Scientist: The target is a Bet v I/Major latex protein domain-containing protein from Vitis.

Target sequence: MAQIDKMETHVEKKSPANEFYEVFSSKAHLIPKACPDKIKSIEVVEGDWKSVGSVKLWTYCIGGNTSSSKERVEKKDDKNKSITFKALDGEVMKDFKSVISILEVSAKDDGSLVKWTLEYEKSNEKLLPPDAYLSLVISMSKEIDAYLLKA

Starting minibinder: RRRRRPDDELIFIRITSSGGGGTVTVDVPFAVPADDDDDDDDDYILFHIRRNIRRLRRALRRRRRRRQ

Backbone model:
Amino acid sequence: MAQIDKMETHVEKKSPANEFYEVFSSKAHLIPKACPDKIKSIEVVEGDWKSVGSVKLWTYCIGGNTSSSKERVEKKDDKNKSITFKALDGEVMKDFKSVISILEVSAKDDGSLVKWTLEYEKSNEKLLPPDAYLSLVISMSKEIDAYLLKA
Amino acid sequence: RRRRRPDDELIFIRITSSGGGGTVTVDVPFAVPADDDDDDDDDYILFHIRRNIRRLRRALRRRRRRRQ
């Protein structure tokens, strides 16, 4: 039986929920500017910057190692500020049959609550959860928040 | 030794494994220091993620033993 596990994180941010969500939902071209040490480039390979079904090639660094992955937008719910990505290839797919990333952003006080959920199916039960990928989305969220507050 | 500041960033991590007739969840809140000169935030975050993974693995091993 396939085993689906997940890792969730949430953290309060100071930027408005709309603005944070819009970075991922329609303005992902800003991410390499906001996180130049971690996200080197994002290229649209199918579709566009905002459509469900679009595919983007992400080139990123973790600990000095550069890697890339294509990710497809599986779902968007702009009203509830939720967007779902599915990894199509890359280093992450060497150990996992499936990796899905879910961003949910809600208003909280004067800022926002940012929640990431990673749902994954391991190719081998002995494999570890994708800790580096969770760390990346946490770090990216911190840098995007700071970028938005300076603008 | 380092004093906790009010603007430290709070991060909540939940790790869940679903299988074998039940769900195992590990919840850990932790704070990342708000230090402008510290480039090691990524290492600190990764350390806490790995610690929570170890707790989950211990819980799963205990469930496996009880089923045997």

Colleague: All the structures and binding outcomes here are computed rather than measured.

Scientist: What do the binder substitutions Phe12→Trp, Ser17→Val and Arg57→His do?

Colleague: They rank about level with the start, which remains the incumbent. Tryptophan keeps phenylalanine's backbone hydrogen bonds to target Thr9 and His10, and histidine, like arginine, rests on target Leu128. Valine exchanges hydrogen bonds to target Gln3 and Asp5 for contact with neighboring Ile4.

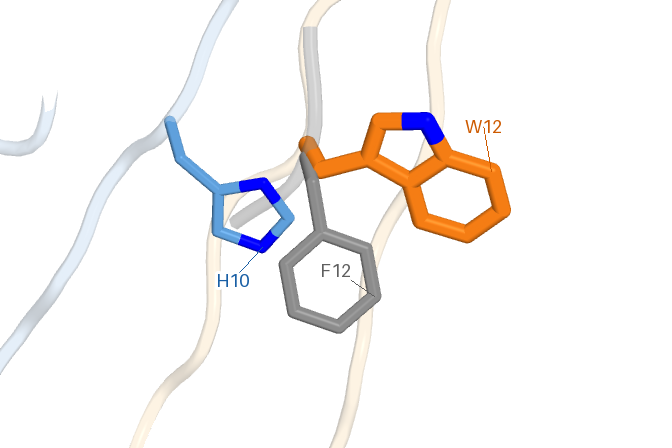
Phe12→Trp beside target His10, with the old side chain gray, the new one orange and the target residue blue. Each close-up shows one of several predicted models, with close polar atoms joined by dashes; the description keeps to bonds found in a majority of the models.

Scientist: How about Leu10→Trp, Arg14→Asn and Ile49→Tyr?

Colleague: That step scores below the incumbent, and no reliable bound structure emerges. In the incumbent, the binder's helix fits Ile49 against target Asp131, Leu134 and Ser135. Tyrosine might crowd that site, but either strand substitution could also be responsible.

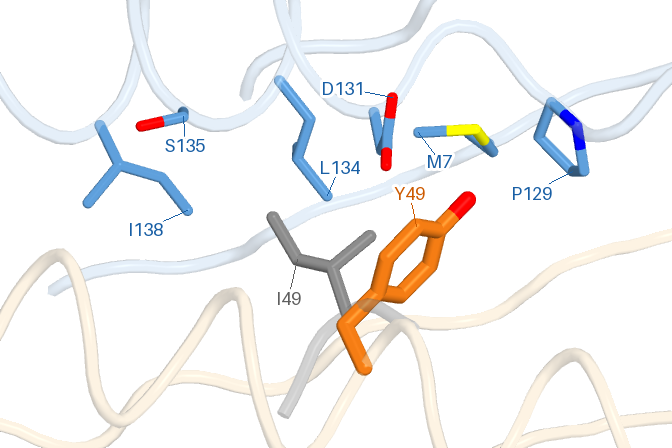
Ile49→Tyr among target Met7, Pro129, Asp131, Leu134, Ser135 and Ile138.

Scientist: And Phe12→His with Ser17→Thr?

Colleague: The ranking hardly moves, so neither is kept. Histidine still lies against target His10 but loses the backbone pairing with it, and threonine only grazes target Asp5. A new salt bridge from binder Arg14 to target Glu8 may compensate.

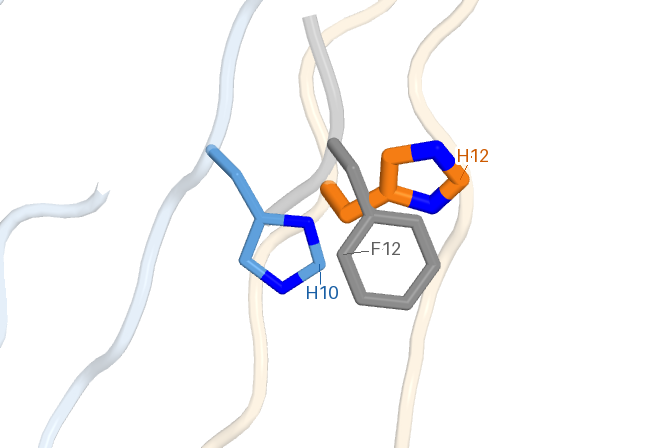
Phe12→His beside target His10.

Scientist: What about Asp36→Lys and Asp37→Ser, in the binder's acidic loop?

Colleague: This design is predicted to bind more tightly and becomes the incumbent. Neither position holds a steady target contact, before or after. Nearby, binder Asp38 gains a salt bridge to target Lys142, although it also nears target Glu143. Reducing the loop's negative charge plausibly eases its approach to the target's acidic residues.

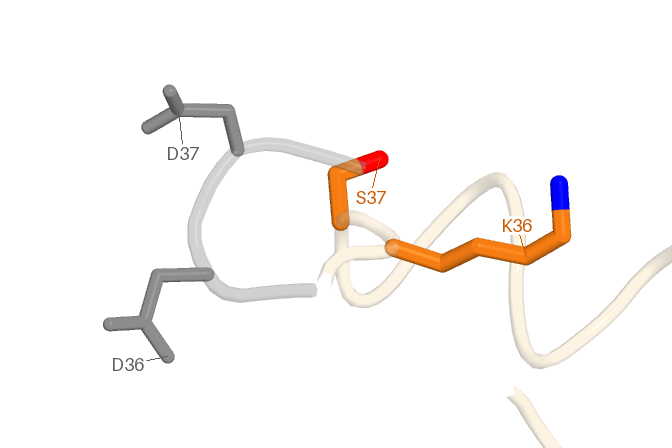
Asp36→Lys and Asp37→Ser, with the old binder overlaid on the new pose.

Scientist: What happens with Ile13→Ser and Arg57→Lys?

Colleague: The calculation disfavors the pair and cannot place the binder with confidence. In the incumbent, Ile13 touches target Leu134 and Arg57 touches target Leu128. Small, polar serine would cover a leucine poorly, though its effect cannot be separated from lysine's.

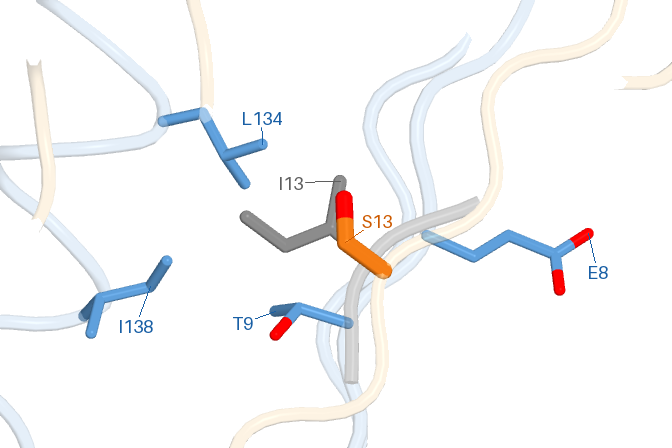
Ile13→Ser near target Glu8, Thr9, Leu134 and Ile138.

Scientist: And Phe12→Tyr with Asp35→Gly?

Colleague: They rank higher, and both carry forward. Tyrosine preserves the strand's hydrogen bonds and the packing against target His10, while loop position 35 has no persistent contact either way at this step. The contacts don't explain the gain, though removing more negative charge may help.

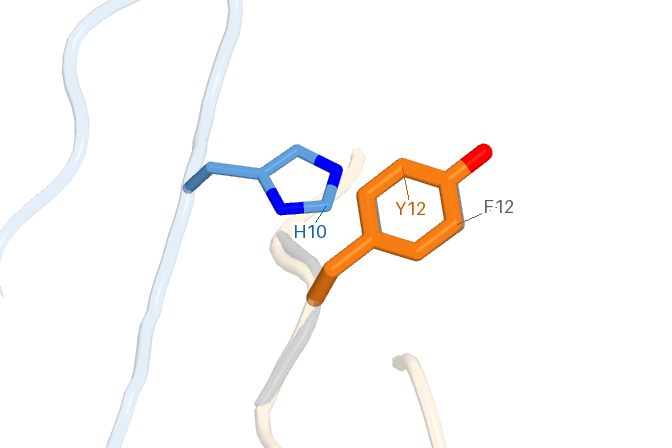
Phe12→Tyr beside target His10.

Scientist: What does Val28→Asp do in the binder's second strand?

Colleague: It is predicted to stabilize the complex and is kept. Neither residue engages the target, so the effect is presumably indirect. Binder Asp39 and Asp42 no longer sit near target Asp37, which may relieve repulsion. However, the binder's Asp38 salt bridge disappears and its Glu9 nears target Asp145, so the evidence is mixed.

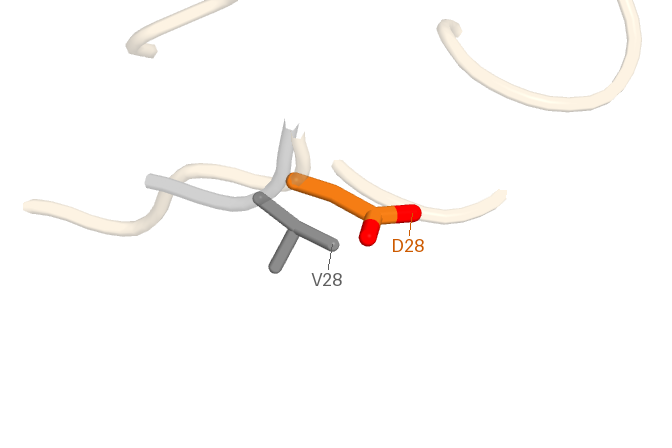
Val28→Asp, with no target residue near enough to draw.

Scientist: How do Leu10→Ile, Ile11→Val and Gly19→Val fare?

Colleague: They score about the same, and the incumbent stays. The shorter side chain at binder position 11 keeps target Ile138 but loses target Val11, while binder Arg57 regains contact with target Leu128. Binder positions 10 and 19 merely brush the target in either form.

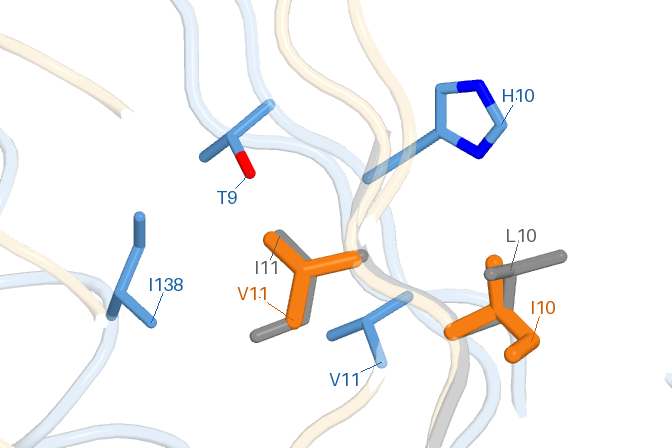
Ile11→Val and Leu10→Ile near target Thr9, His10, Val11 and Ile138.

Scientist: And Ile15→Leu, Pro29→Ser and Arg67→Leu?

Colleague: The calculation favors this step, making it the incumbent. Leu15 sits against target Met7 as isoleucine did, a hydrophobic match, and binder Arg57 picks up target Leu128. Binder positions 29 and 67 make no lasting contact, and no single substitution can take the credit.

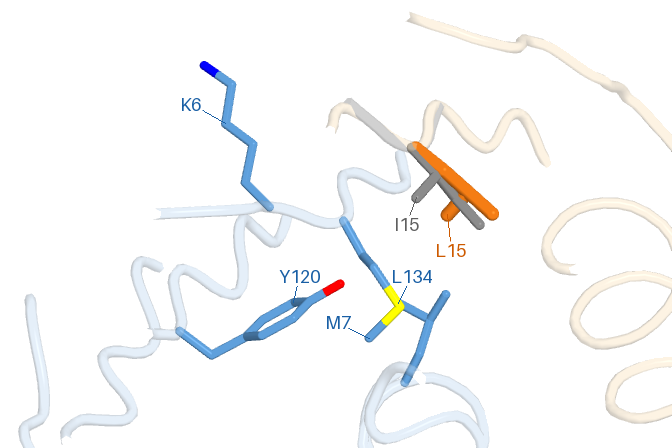
Ile15→Leu among target Lys6, Met7, Tyr120 and Leu134.

Scientist: What about Leu10→Ile, Ser18→Arg and Ala34→Arg?

Colleague: Predicted binding is essentially unchanged, so none is adopted. Binder position 18 bonds to target Asp5 through its backbone, which arginine also supplies. Where alanine skimmed target Lys142, Arg34 hydrogen-bonds to the backbone of target Glu12 and leans on target Lys14, whose like charge may offset the benefit.

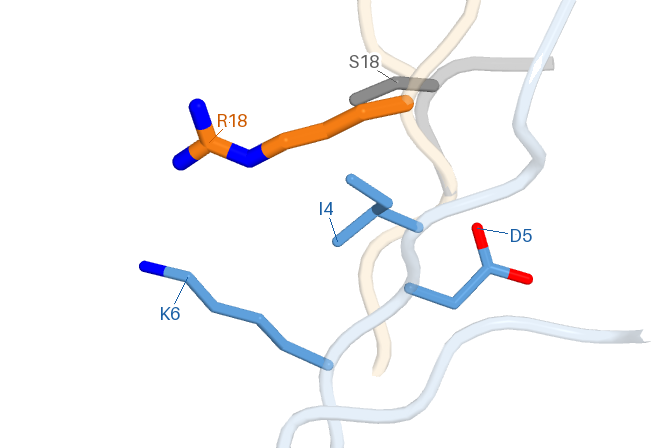
Ser18→Arg beside target Ile4, Asp5 and Lys6.

Scientist: And Ser17→Ala with Ile53→Leu?

Colleague: That scores far below the incumbent. Alanine lacks the hydroxyl that bonded to target Asp5. Leucine keeps target Pro129 but loses Asp131, and both new side chains meet target Ile4. Valine at binder position 17 was tolerated in an earlier combination, which hints that shape at 53 matters, but neither substitution is isolated.

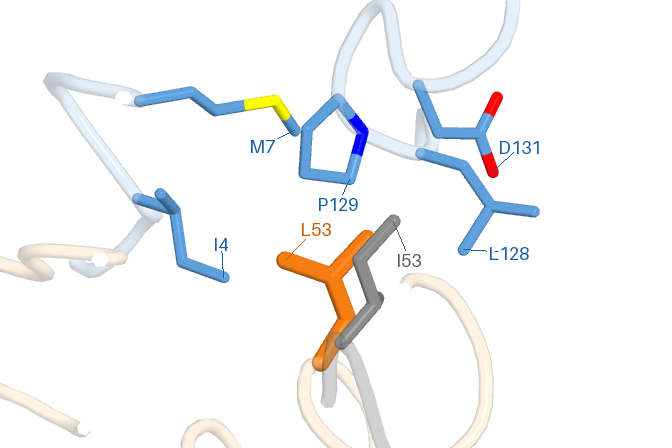
Ile53→Leu among target Ile4, Met7, Leu128, Pro129 and Asp131.

Scientist: What does Pro33→Ala do?

Colleague: It is predicted to bind much more weakly. The binder's second strand loses both the backbone hydrogen bond from position 33 to target Lys142 and Val32's packing against that lysine. Alanine has the same carbonyl available, so proline's rigid ring probably helps by holding this stretch in position.

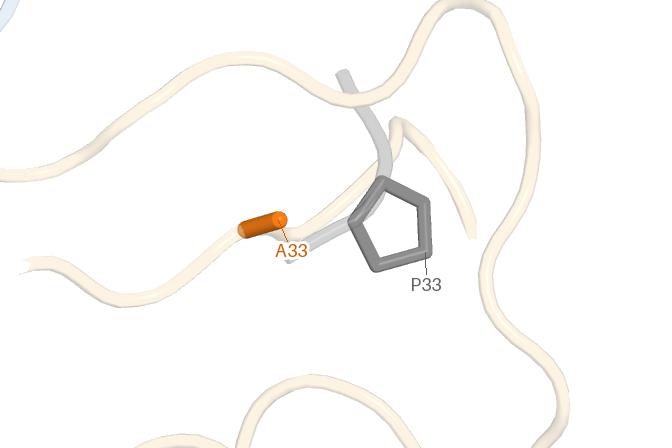
Pro33→Ala, with the old binder overlaid on the new pose.

Scientist: How about Thr23→Pro?

Colleague: It ranks lower. Neither residue at this loop position settles against the target, but binder Thr16 loses its packing with target Lys6, while binder Ser18 gains a hydrogen bond to the backbone of target Ile4. Proline may constrain the loop and shift the adjoining strand.

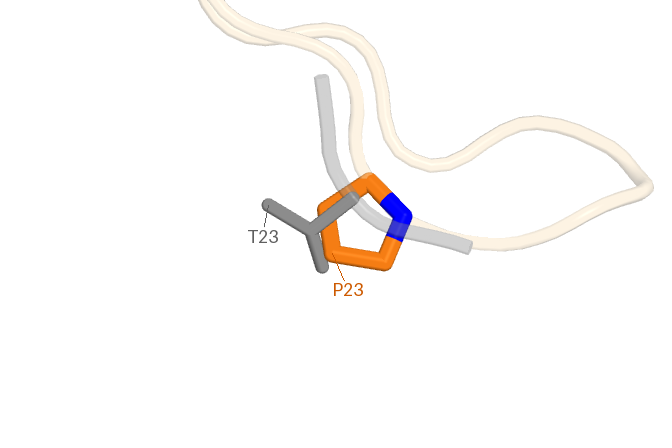
Thr23→Pro, with no target residue near enough to draw.

Scientist: What if Ser18→Arg and Ala34→Arg come on their own?

Colleague: They roughly tie with the incumbent, which stays. Arg18 retains the backbone bond to target Asp5. Arg34 now forms a salt bridge with target Asp145 but still lies against positive target Lys14, so attraction and repulsion may cancel.

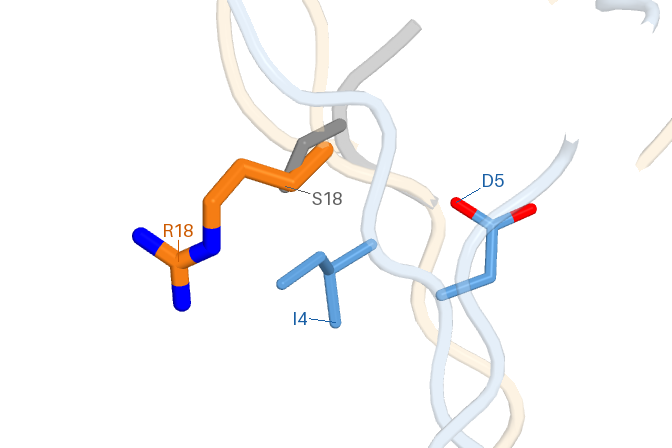
Ser18→Arg beside target Ile4 and Asp5.

Scientist: And His48→Asn in the binder's helix?

Colleague: The calculation is about neutral, and histidine stays. Neither side chain has a steady partner on the target, which fits the lack of effect.

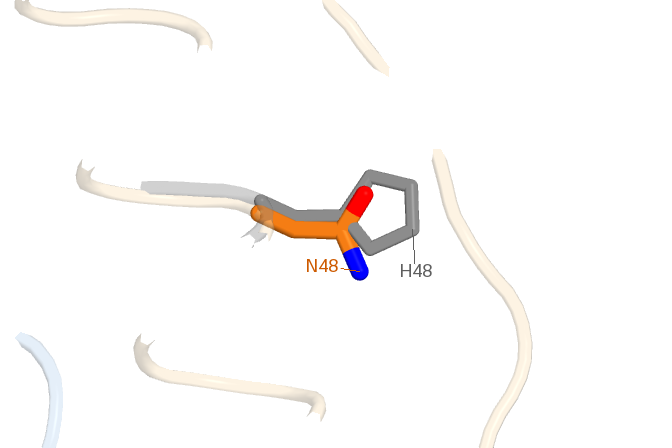
His48→Asn, with no target residue near enough to draw.

Scientist: What about Arg57→Pro?

Colleague: It is predicted to destabilize the complex severely, leaving no dependable binding arrangement. Arginine lay against target Leu128 from within the helix. Proline lacks the amide hydrogen that helical bonding needs, so it probably distorts the helix as well as removing that contact.

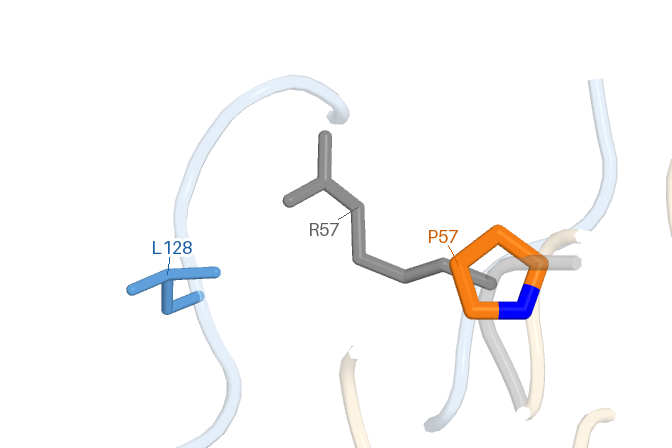
Arg57→Pro near target Leu128.

Scientist: And Ser17→Thr alone?

Colleague: It scores below the incumbent. Threonine hydrogen-bonds to target Gln3 as well as Asp5, but binder Ser18 switches its backbone bond from target Asp5 to Ile4. Binder Thr16 and Ile45 also lose packing with target Lys6 and Ser135, respectively. The added methyl may nudge the binder, though the neutral result alongside Phe12→His suggests the cost depends on context.

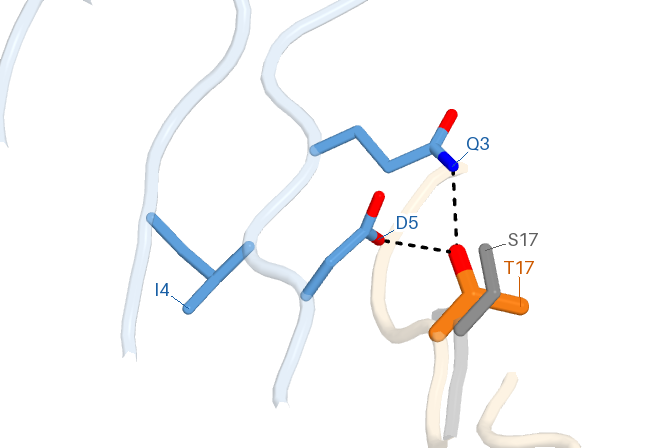
Ser17→Thr beside target Gln3, Ile4 and Asp5.

Scientist: Which design is best overall?

Colleague: The incumbent carrying Phe12→Tyr, Ile15→Leu, Val28→Asp, Pro29→Ser, Asp35→Gly, Asp36→Lys, Asp37→Ser and Arg67→Leu. It ranks far higher than the start, and its interface is predicted with confidence.

Final sequence: RRRRRPDDELIYIRLTSSGGGGTVTVDDSFAVPAGKSDDDDDDYILFHIRRNIRRLRRALRRRRRRLQ

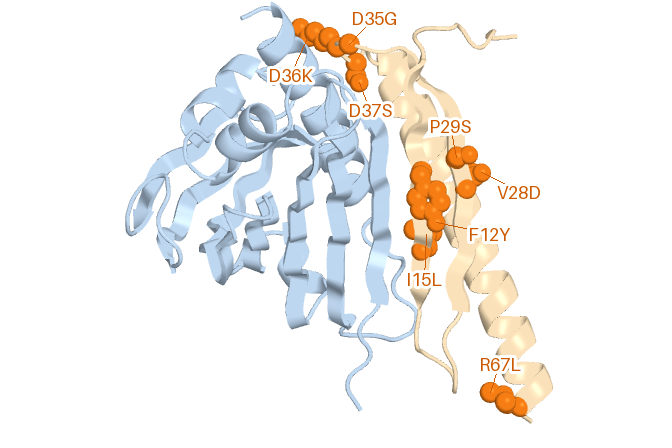
The final complex, with the target pale blue, the binder pale orange and side chains that differ from the start as orange spheres.

Scientist: So what does this target want from a binder?

Colleague: The predictions favor a strand that pairs with the target's own, joining the backbones of binder Tyr12, Arg14 and Thr16 to target His10, Glu8 and Lys6. Along it, they favor an aromatic residue at 12, aliphatic residues at 11 and 15 to cover target Val11, Ile138 and Met7, and serine at 17 for target Asp5.

On the helix, they favor isoleucines at 45, 49 and 53 against the target surface from Pro129 to Ile138, with Arg57 over target Leu128. Around these, binder Glu9, Asp42, Arg50 and Arg64 form salt bridges with target Lys13, Lys38, Asp131 and Glu125, respectively. They also favor binder Pro33 beside target Lys142, followed by a less acidic loop.

They disfavor replacing Pro33 with alanine, putting proline at 23 or 57, and threonine alone at 17. Combinations that alter binder Ile13, Ile49 or Ile53 also rank lower, and extra arginines at 18 and 34 bring no predicted gain.